Target, a bacterial DUF2384 domain-containing protein: MATLAPEAADRGAVLTAAVARIADLWQWNNGRLGQVLGLSPATVSRLRHGQARLDPASKSFEAGQFLLRLFRSLDALLGSDDDAARRWLEADNLDLGGKPIDHVGTMRGLMGLCDYVDAWRARV

Starting binder, a nanobody (VHH): QVQLQESGGGLVQAGGSLRLSCAASGSILDILAAGWYRQAPGKEREFVATITASGKTDYADSVKGRFTISRDNAKNTVYLQMNSLKPEDTAVYYCAVLAQYSSSEGSFRSYWGQGTQVTVSS

This is the structural model for those sequences.
């Protein structure tokens, strides 16, 4: 007899809260977070104020998952030092050919940042 | 330019100890993070340990309790103290740093050493 597994917390609400917190910690305005999520600044404002949620079926949700992966990887590398994380994002990086912050607005750029940071904890 | 020089590798009996050093030289403003990695013949490179600028450390499960990473910021040097060595610790050990250097407006770049051989005999 199969029991219905309890639904996890609303996946949309959980990821929305996470990306909003990341934007706060990295001091991102709604325009920057919107570039990552593919959403207007107005929609981002509603997400950050708890008035909307990312739809788990959306491309915005997928982008949010990669943003969260980047945050977790960078946080692990830098020991939860948000000032160091902001410094790294905003300074030129010769390995990446520019400032990491300028690469977050495309999925390819965001995935490339994830790969760069994850290489420091290369997983076998 | 930043250059890394590893030293301290060699041949040691199982149960023994070695201390690896990684000296960074050049126009270094800050080392934001540093790590040690290893690659045994025929295997993929694997993570061993990292240390942050604030001194927080992390270790691969296989080395916890036996290895200690540390750094001396005055010398821009990173260390790996390896105790209770086992034959499976045999590998080339690489140092890597994420450095901010002063000659290009504080740009970041990762740097990797050429590696130092550690061989643990049974």
């Amino acid at each position: 007899m199969a029991t219905l597994a309890p639904e996890a917390a609303d996946r949309g609400a959980v990821l929305t809260a996470a990306v909003a917190r990341i934007a706060d910690l990295w001091q991102w305005n709604n325009g920057r977070l919107g570039q990552v999520l593919g959403l207007s600044p107005a929609t981002v404002s509603r997400l950050r104020h708890g008035q909307a949620r990312l739809d788990p079926a959306s491309k915005s949700f997928e982008a949010g998952q990669f943003l969260l992966r980047l945050f977790r990887s960078l946080d692990a590398l830098l020991g939860s030092d948000d000032d160091a994380a902001r410094r790294w994002l905003e300074a030129d990086n010769l390995d990446l050919g520019g400032k990491p912050i300028d690469h977050v607005g495309t999925m390819r750029g965001l995935m490339g940042l994830c790969d760069y940071v994850d290489a420091w904890r290369a997983r076998v | 330019q930043v250059q890394l020089q590893e030293s301290g590798g060699g041949l040691v009996q199982a149960g023994g100890s070695l201390r690896l050093s990684c000296a960074a030289s050049g126009s270094i403003l800050d080392i934001l993070a540093a790590g040690w990695y290893r690659q045994a013949p025929g295997k993929e490179r694997e993570f061993v340990a990292t240390i942050t600028a604030s001194g927080k450390t992390d270790y691969a499960d296989s080395v916890k309790g036996r290895f200690t990473i540390s750094r001396d910021n005055a010398k821009n040097t990173v260390y790996l103290q390896m105790n209770s060595l086992k034959p499976e610790d045999t590998a080339v050990y690489y140092c890597a740093v994420l450095a901010q250097y002063s000659s290009s407006e504080g740009s970041f770049r990762s740097y990797w050493g050429q590696g130092t051989q550690v061989t643990v005999s049974s």

The site combines helical target residues, including L77, L78, R87, W88, W120 and R121, with a loop running from A91 to D95. In the starting design, the binder's CDR3 lies along this loop, with F108 pairing backbone to backbone with target D92 and L94. Binder L32, A33 and T52 cover the hydrophobic patch around target L77 and L78, while binder Y37, A96, L98 and S110 gather around target W120. Binder D30 and D58 form salt bridges with target R87 and R121, respectively.

Residues are numbered sequentially along each chain, not by an antibody scheme. Each variant is made from, and compared with, the best design so far, called the template. All structures and binding outcomes are computational predictions, and none has been measured.

## Variant 1: S107A

Binder S107, in CDR3, rests against D92 and L94 of the target loop. With alanine in its place, predicted binding is improved, and the variant becomes the template.

A107 touches the same residues, so removing the hydroxyl may simply give a better match to the nonpolar side chain of target L94. Elsewhere, binder framework residue R45 gains packing and a backbone hydrogen bond with target V124, which may also contribute. Binder E105 comes close to the like-charged target D92, but this does not cancel the gain.

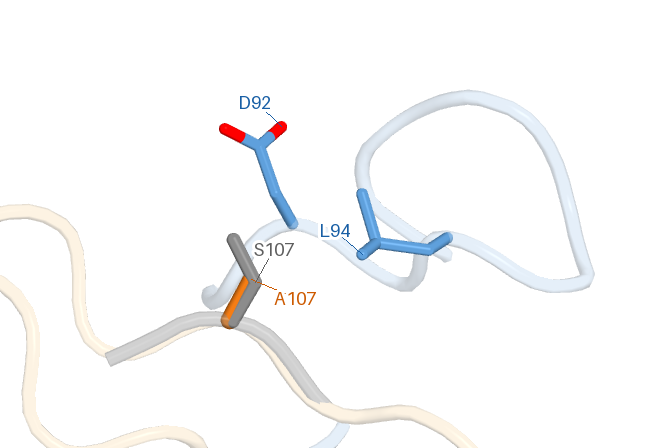
S107A beside target D92 and L94, with the old side chain in gray, the new one in orange and target residues in blue. The close-ups each come from a single predicted structure, whose polar contacts are dashed; the text counts only contacts that most of the models share.

## Variant 2: Q100E

Q100 in the binder's CDR3 hydrogen-bonds to target R87, and glutamate gives it a negative charge with little change in shape. Predicted affinity decreases sharply, so the template is retained.

E100 does form a salt bridge with target R87, but binder Y37 loses its packing against target W120, and binder R45 loses its contacts with target V124. Because binder D30 already pairs with the same arginine, another carboxylate may add too little to repay the cost of shedding its water.

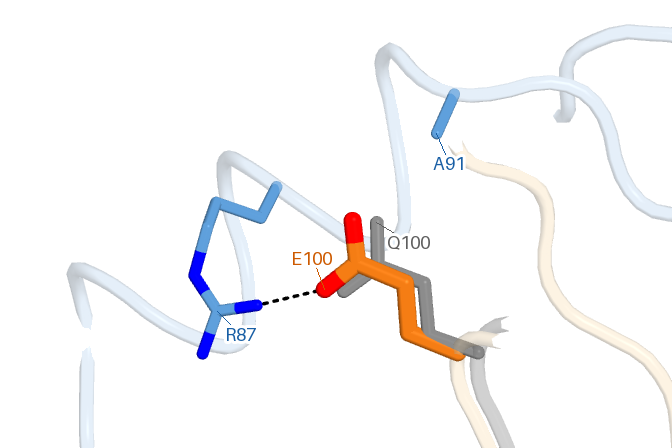
Q100E with target R87 and A91.

## Variant 3: R109M

Methionine replaces binder R109, a CDR3 residue lying against target L94. Computed binding goes down, and arginine stays.

M109 still packs against that leucine, so the contacts do not explain the loss directly. One possibility is that a positive charge is useful beside a target loop carrying the acidic D92 and D95.

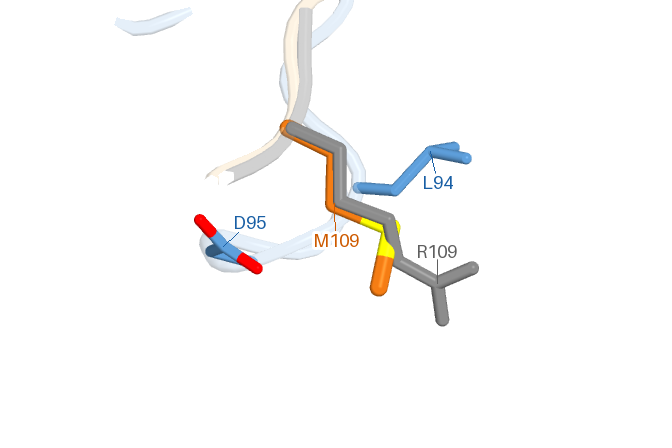
R109M with target L94 and D95.

## Variant 4: S110T

Binder S110, in CDR3, hydrogen-bonds to target D95 through both backbone and side chain, and touches target W120. Threonine keeps the hydroxyl and adds a methyl group. Predicted affinity increases, making S107A/S110T the template.

T110 retains the backbone bond to target D95 and the packing against W120. Its backbone now also bonds to target Y116, and its side chain exchanges D95 for hydrogen bonds with Y116 and W120. Binder R109 gains packing against target D95, although binder R45 loses its contacts with target V124 and binder F108 loses target N93. The branched side chain plausibly holds the hydroxyl in a favorable orientation toward the target's aromatic residues.

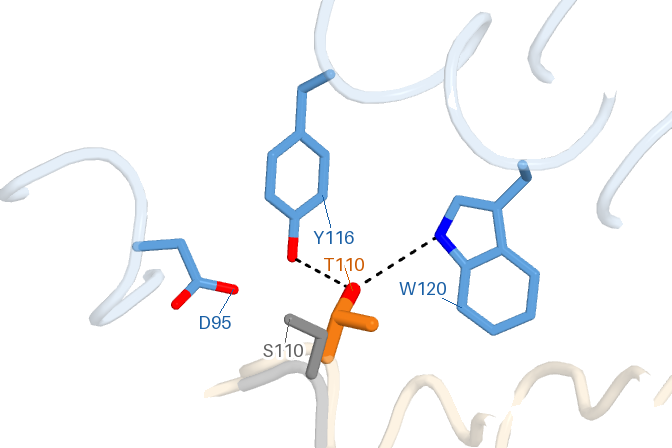
S110T with target D95, Y116 and W120.

## Variant 5: S54K

S54 in the binder's CDR2 has no persistent contact with the target. When it becomes lysine, predicted binding is essentially unchanged, and the substitution is not carried forward.

K54 reaches target D81, packing against it and forming a salt bridge, while binder T52 and K56 lose their contacts with target G79. These changes may offset each other, or the new ion pair may be worth little in competition with water.

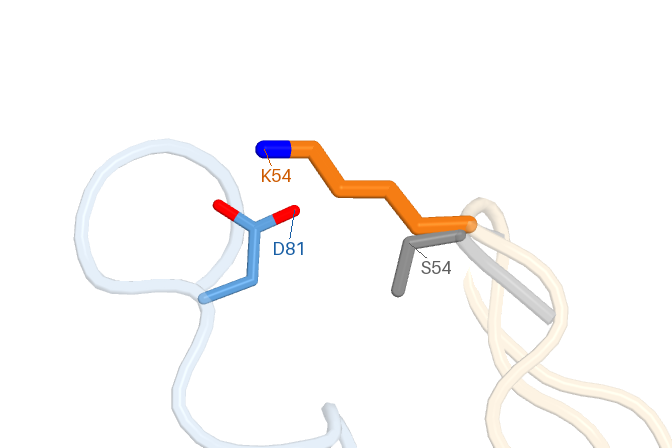
S54K with target D81.

## Variant 6: R109H

In the current template, binder R109 lies against target L94 and D95 and forms a salt bridge with the latter. Substituting histidine reduces predicted binding, so the template stands.

H109 keeps the leucine contact but offers target D95 only a hydrogen bond. Binder T110 loses its backbone bond to target Y116 and gains a side-chain bond to D95, and binder D58 gains a salt bridge with target R123. Histidine is mostly uncharged at neutral pH, so this result and that of methionine both suggest that arginine's charge matters here.

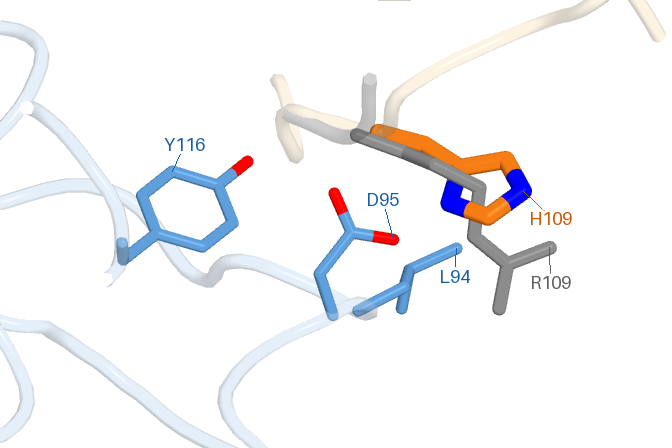
R109H with target L94, D95 and Y116.

## Variant 7: G106E

Binder G106, in CDR3, only grazes target A91. With glutamate at this position, computed binding goes down, and glycine is kept.

E106 makes no more contact than glycine did, and the only addition is packing between binder L32 and target A84. The contacts therefore leave the loss unexplained. Glycine may permit a backbone shape that CDR3 needs, or extra negative charge may be unfavorable near the acidic target loop.

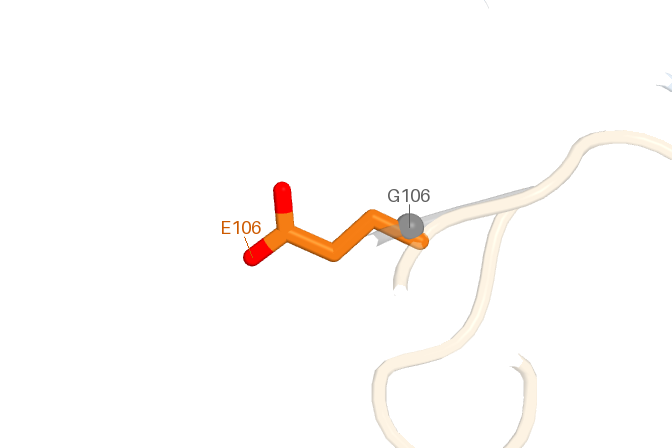
G106E, with no target residue near enough to be drawn.

## Variant 8: D58N

Binder D58, in CDR2, packs against target R121 and forms a salt bridge with it. Its neutral counterpart, asparagine, leaves predicted affinity about where it was, and the template does not change.

N58 has no lasting contact with the target. Since the ion pair can be removed at no clear cost, it probably contributes little net stabilization.

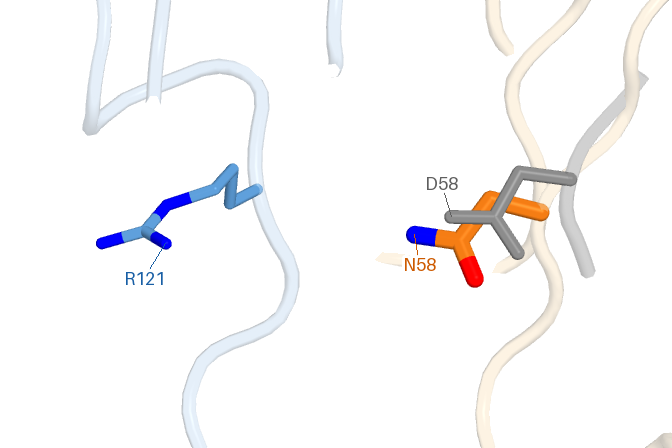
D58N with target R121.

## Variant 9: F108H

The ring of binder F108 sits against target W88 and A91, while its backbone pairs with target D92 and L94. Histidine puts a smaller, more polar ring at this CDR3 position. Predicted binding is greatly reduced, and phenylalanine remains.

H108 preserves the backbone bonds and the contact with target W88, but no longer packs against A91. Its neighbors are also affected: binder R109 loses packing against target D95, and binder T110 loses its backbone bond to target Y116. The hydrophobic phenyl ring likely anchors this whole stretch of CDR3.

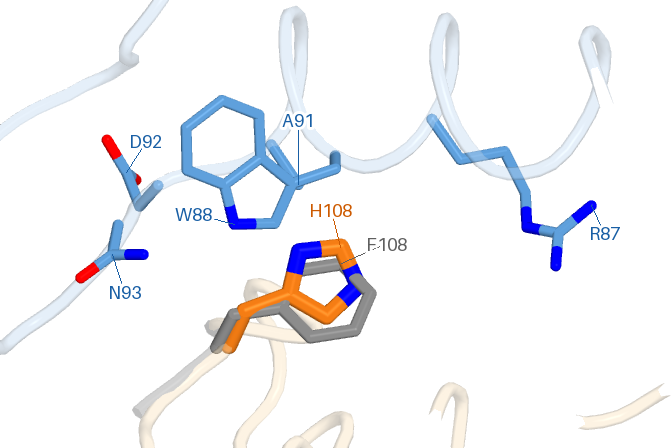
F108H with target R87, W88, A91, D92 and N93.

## Variant 10: T52S

Binder T52, in CDR2, touches target L78 and G79, and serine removes its methyl group. Computed binding goes up, and the template becomes T52S/S107A/S110T.

S52 contacts only target L78, and binder K56 loses its hydrogen bond to the backbone of target G79. No new contact accounts for the gain. The smaller side chain may let CDR2 settle more comfortably against the end of the target helix.

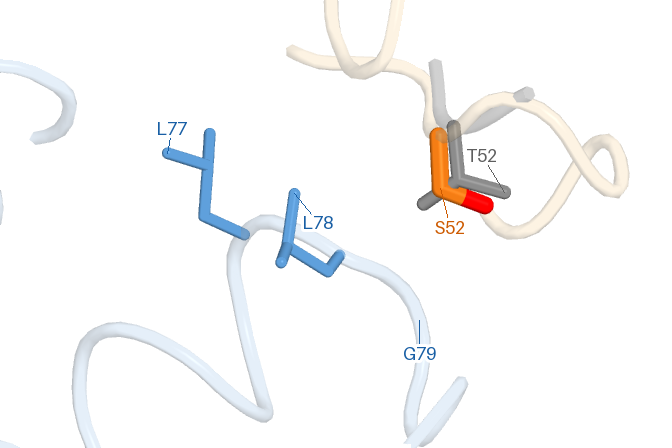
T52S with target L77, L78 and G79.

## Variant 11: A33K

A33 in the binder's CDR1 places its methyl group against target L77. On substitution with lysine, predicted affinity decreases steeply, so alanine is retained.

K33 packs against target L77 and W120 and hydrogen-bonds to the L77 backbone. Binder S54 and T110 also gain hydrogen bonds, to the target G79 backbone and D95 respectively. However, binder L98 loses target W88, and binder R109 loses both its packing and its salt bridge with target D95. A long, charged side chain probably fits poorly in this hydrophobic region and disturbs the CDR3 contacts.

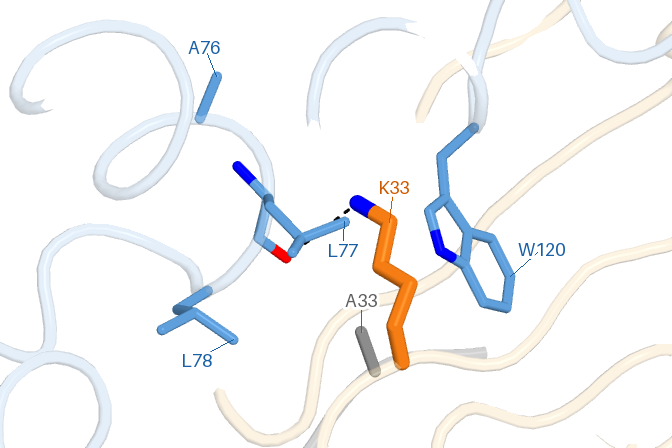
A33K with target A76, L77, L78 and W120.

## Variant 12: V97F

Binder V97, near the start of CDR3, makes only marginal contact with target W120. Enlarging it to phenylalanine has no appreciable effect on computed binding, and the template keeps valine.

F97 is just as peripheral to that tryptophan, and binder R109 loses its packing against target D95. The side chain probably points away from the target, where added bulk would create no useful interface.

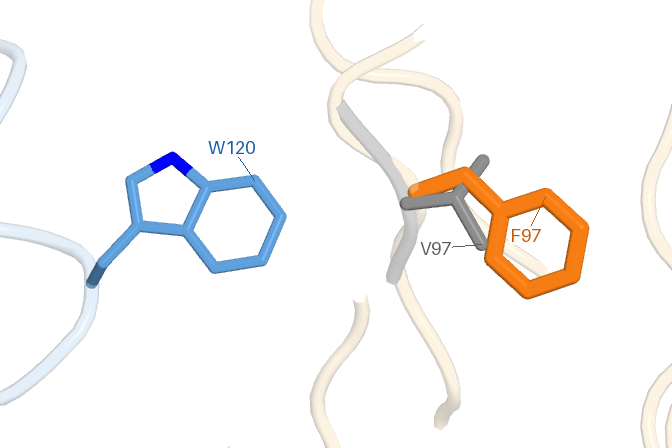
V97F with target W120.

## Variant 13: D30E

Binder D30, in CDR1, forms a salt bridge with target R87, and glutamate lengthens it by a methylene group. Predicted binding is effectively unchanged, so aspartate stays.

E30 makes the same salt bridge. The flexible arginine side chain appears able to accommodate either acid.

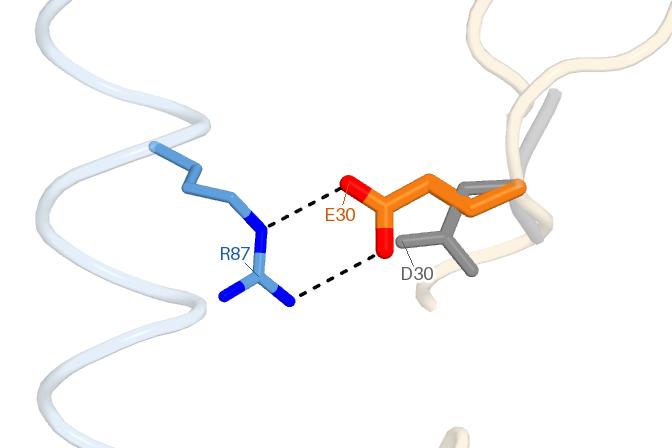
D30E with target R87.

## Variant 14: T110Y

Binder T110 bonds through its backbone to target D95 and Y116, bonds through its hydroxyl to Y116, and rests against W120. With tyrosine here, computed binding goes down by a large margin, and threonine is kept.

Y110 packs against target Y116 and W120, and its side chain hydrogen-bonds to the Y116 backbone. Its own backbone keeps the bond to target D95 but loses the one to Y116. Packing is also lost between binder L98 and target W120, and between binder R109 and target D95. Taken with the serine result, this suggests room for an added methyl group, whereas an aromatic ring displaces neighboring contacts.

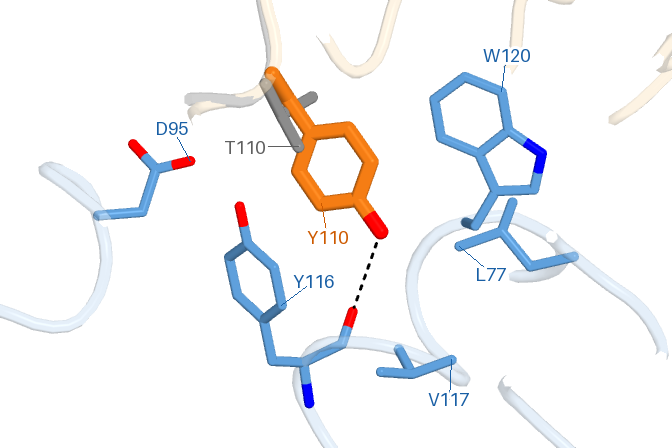
T110Y with target L77, D95, Y116, V117 and W120.

## Variant 15: S54A

In the current template, binder S54 lightly brushes target G79. Predicted affinity holds roughly steady with alanine, which is not adopted.

A54 has no consistent target contact, suggesting that the serine hydroxyl does little for the interface.

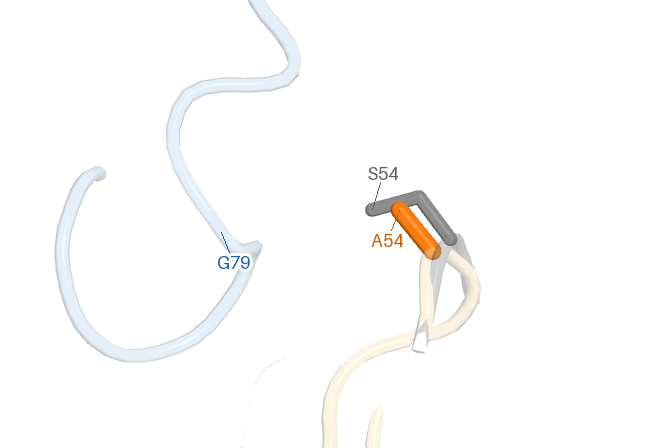
S54A with target G79.

## Variant 16: S54K

Lysine again replaces binder S54, this time in the template containing T52S, where S54 is at the fringe of contact with target G79. Predicted binding is once more about the same, and the template is retained.

K54 again packs against target D81 and forms a salt bridge, now with no loss of contacts elsewhere. This favors the interpretation that the ion pair itself adds little.

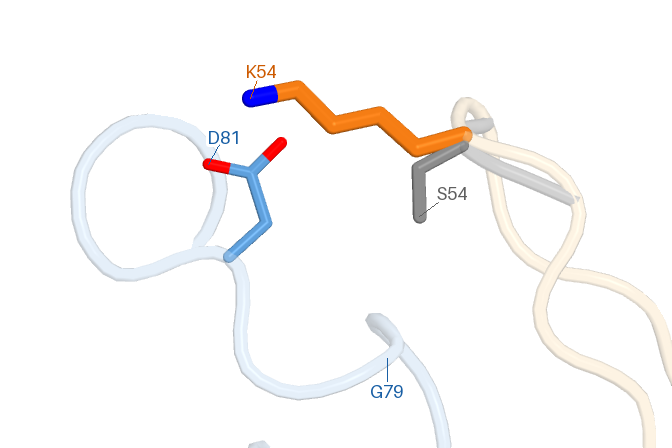
S54K with target G79 and D81.

## Final design

The best design is T52S/S107A/S110T: QVQLQESGGGLVQAGGSLRLSCAASGSILDILAAGWYRQAPGKEREFVATISASGKTDYADSVKGRFTISRDNAKNTVYLQMNSLKPEDTAVYYCAVLAQYSSSEGAFRTYWGQGTQVTVSS

Its predicted binding is greatly improved over the starting design, and its interface is modelled with confidence. Each retained substitution adds or removes only a methyl or hydroxyl group.

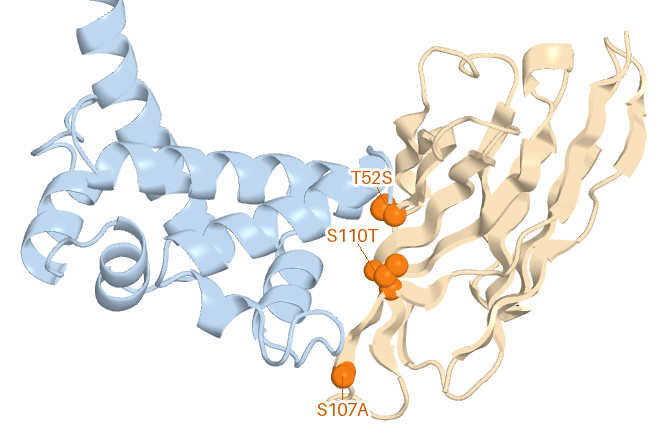
The whole final complex, with the target in pale blue, the binder in pale orange and the side chains changed by T52S/S107A/S110T as orange spheres.

## What the target favors

The predictions favor a binder whose CDR3 residues 107 to 110 fit closely along the target's A91 to D95 loop and the adjacent W88, Y116 and W120. Among the residues tried, the preferences are a small nonpolar alanine at 107, a hydrophobic phenylalanine at 108, a positively charged arginine at 109 and a compact, hydrogen-bonding threonine at 110. Against target L77 and L78, small side chains are favored, with alanine at binder position 33 and serine at 52. Binder L32, Y37, F47, A96 and L98 supply further modelled packing, although none was varied.

The predictions argue most strongly against lysine at binder position 33, glutamate at 100, histidine at 108 and tyrosine at 110. They also disfavor glutamate in place of G106 and loss of the charge at 109. Binder positions 30, 54, 58 and 97 tolerate the substitutions tried, without benefit. New salt bridges from positions 54 and 100 bring no predicted gain, so the favored route is to refine the fit of existing contacts while preserving the CDR3 anchor.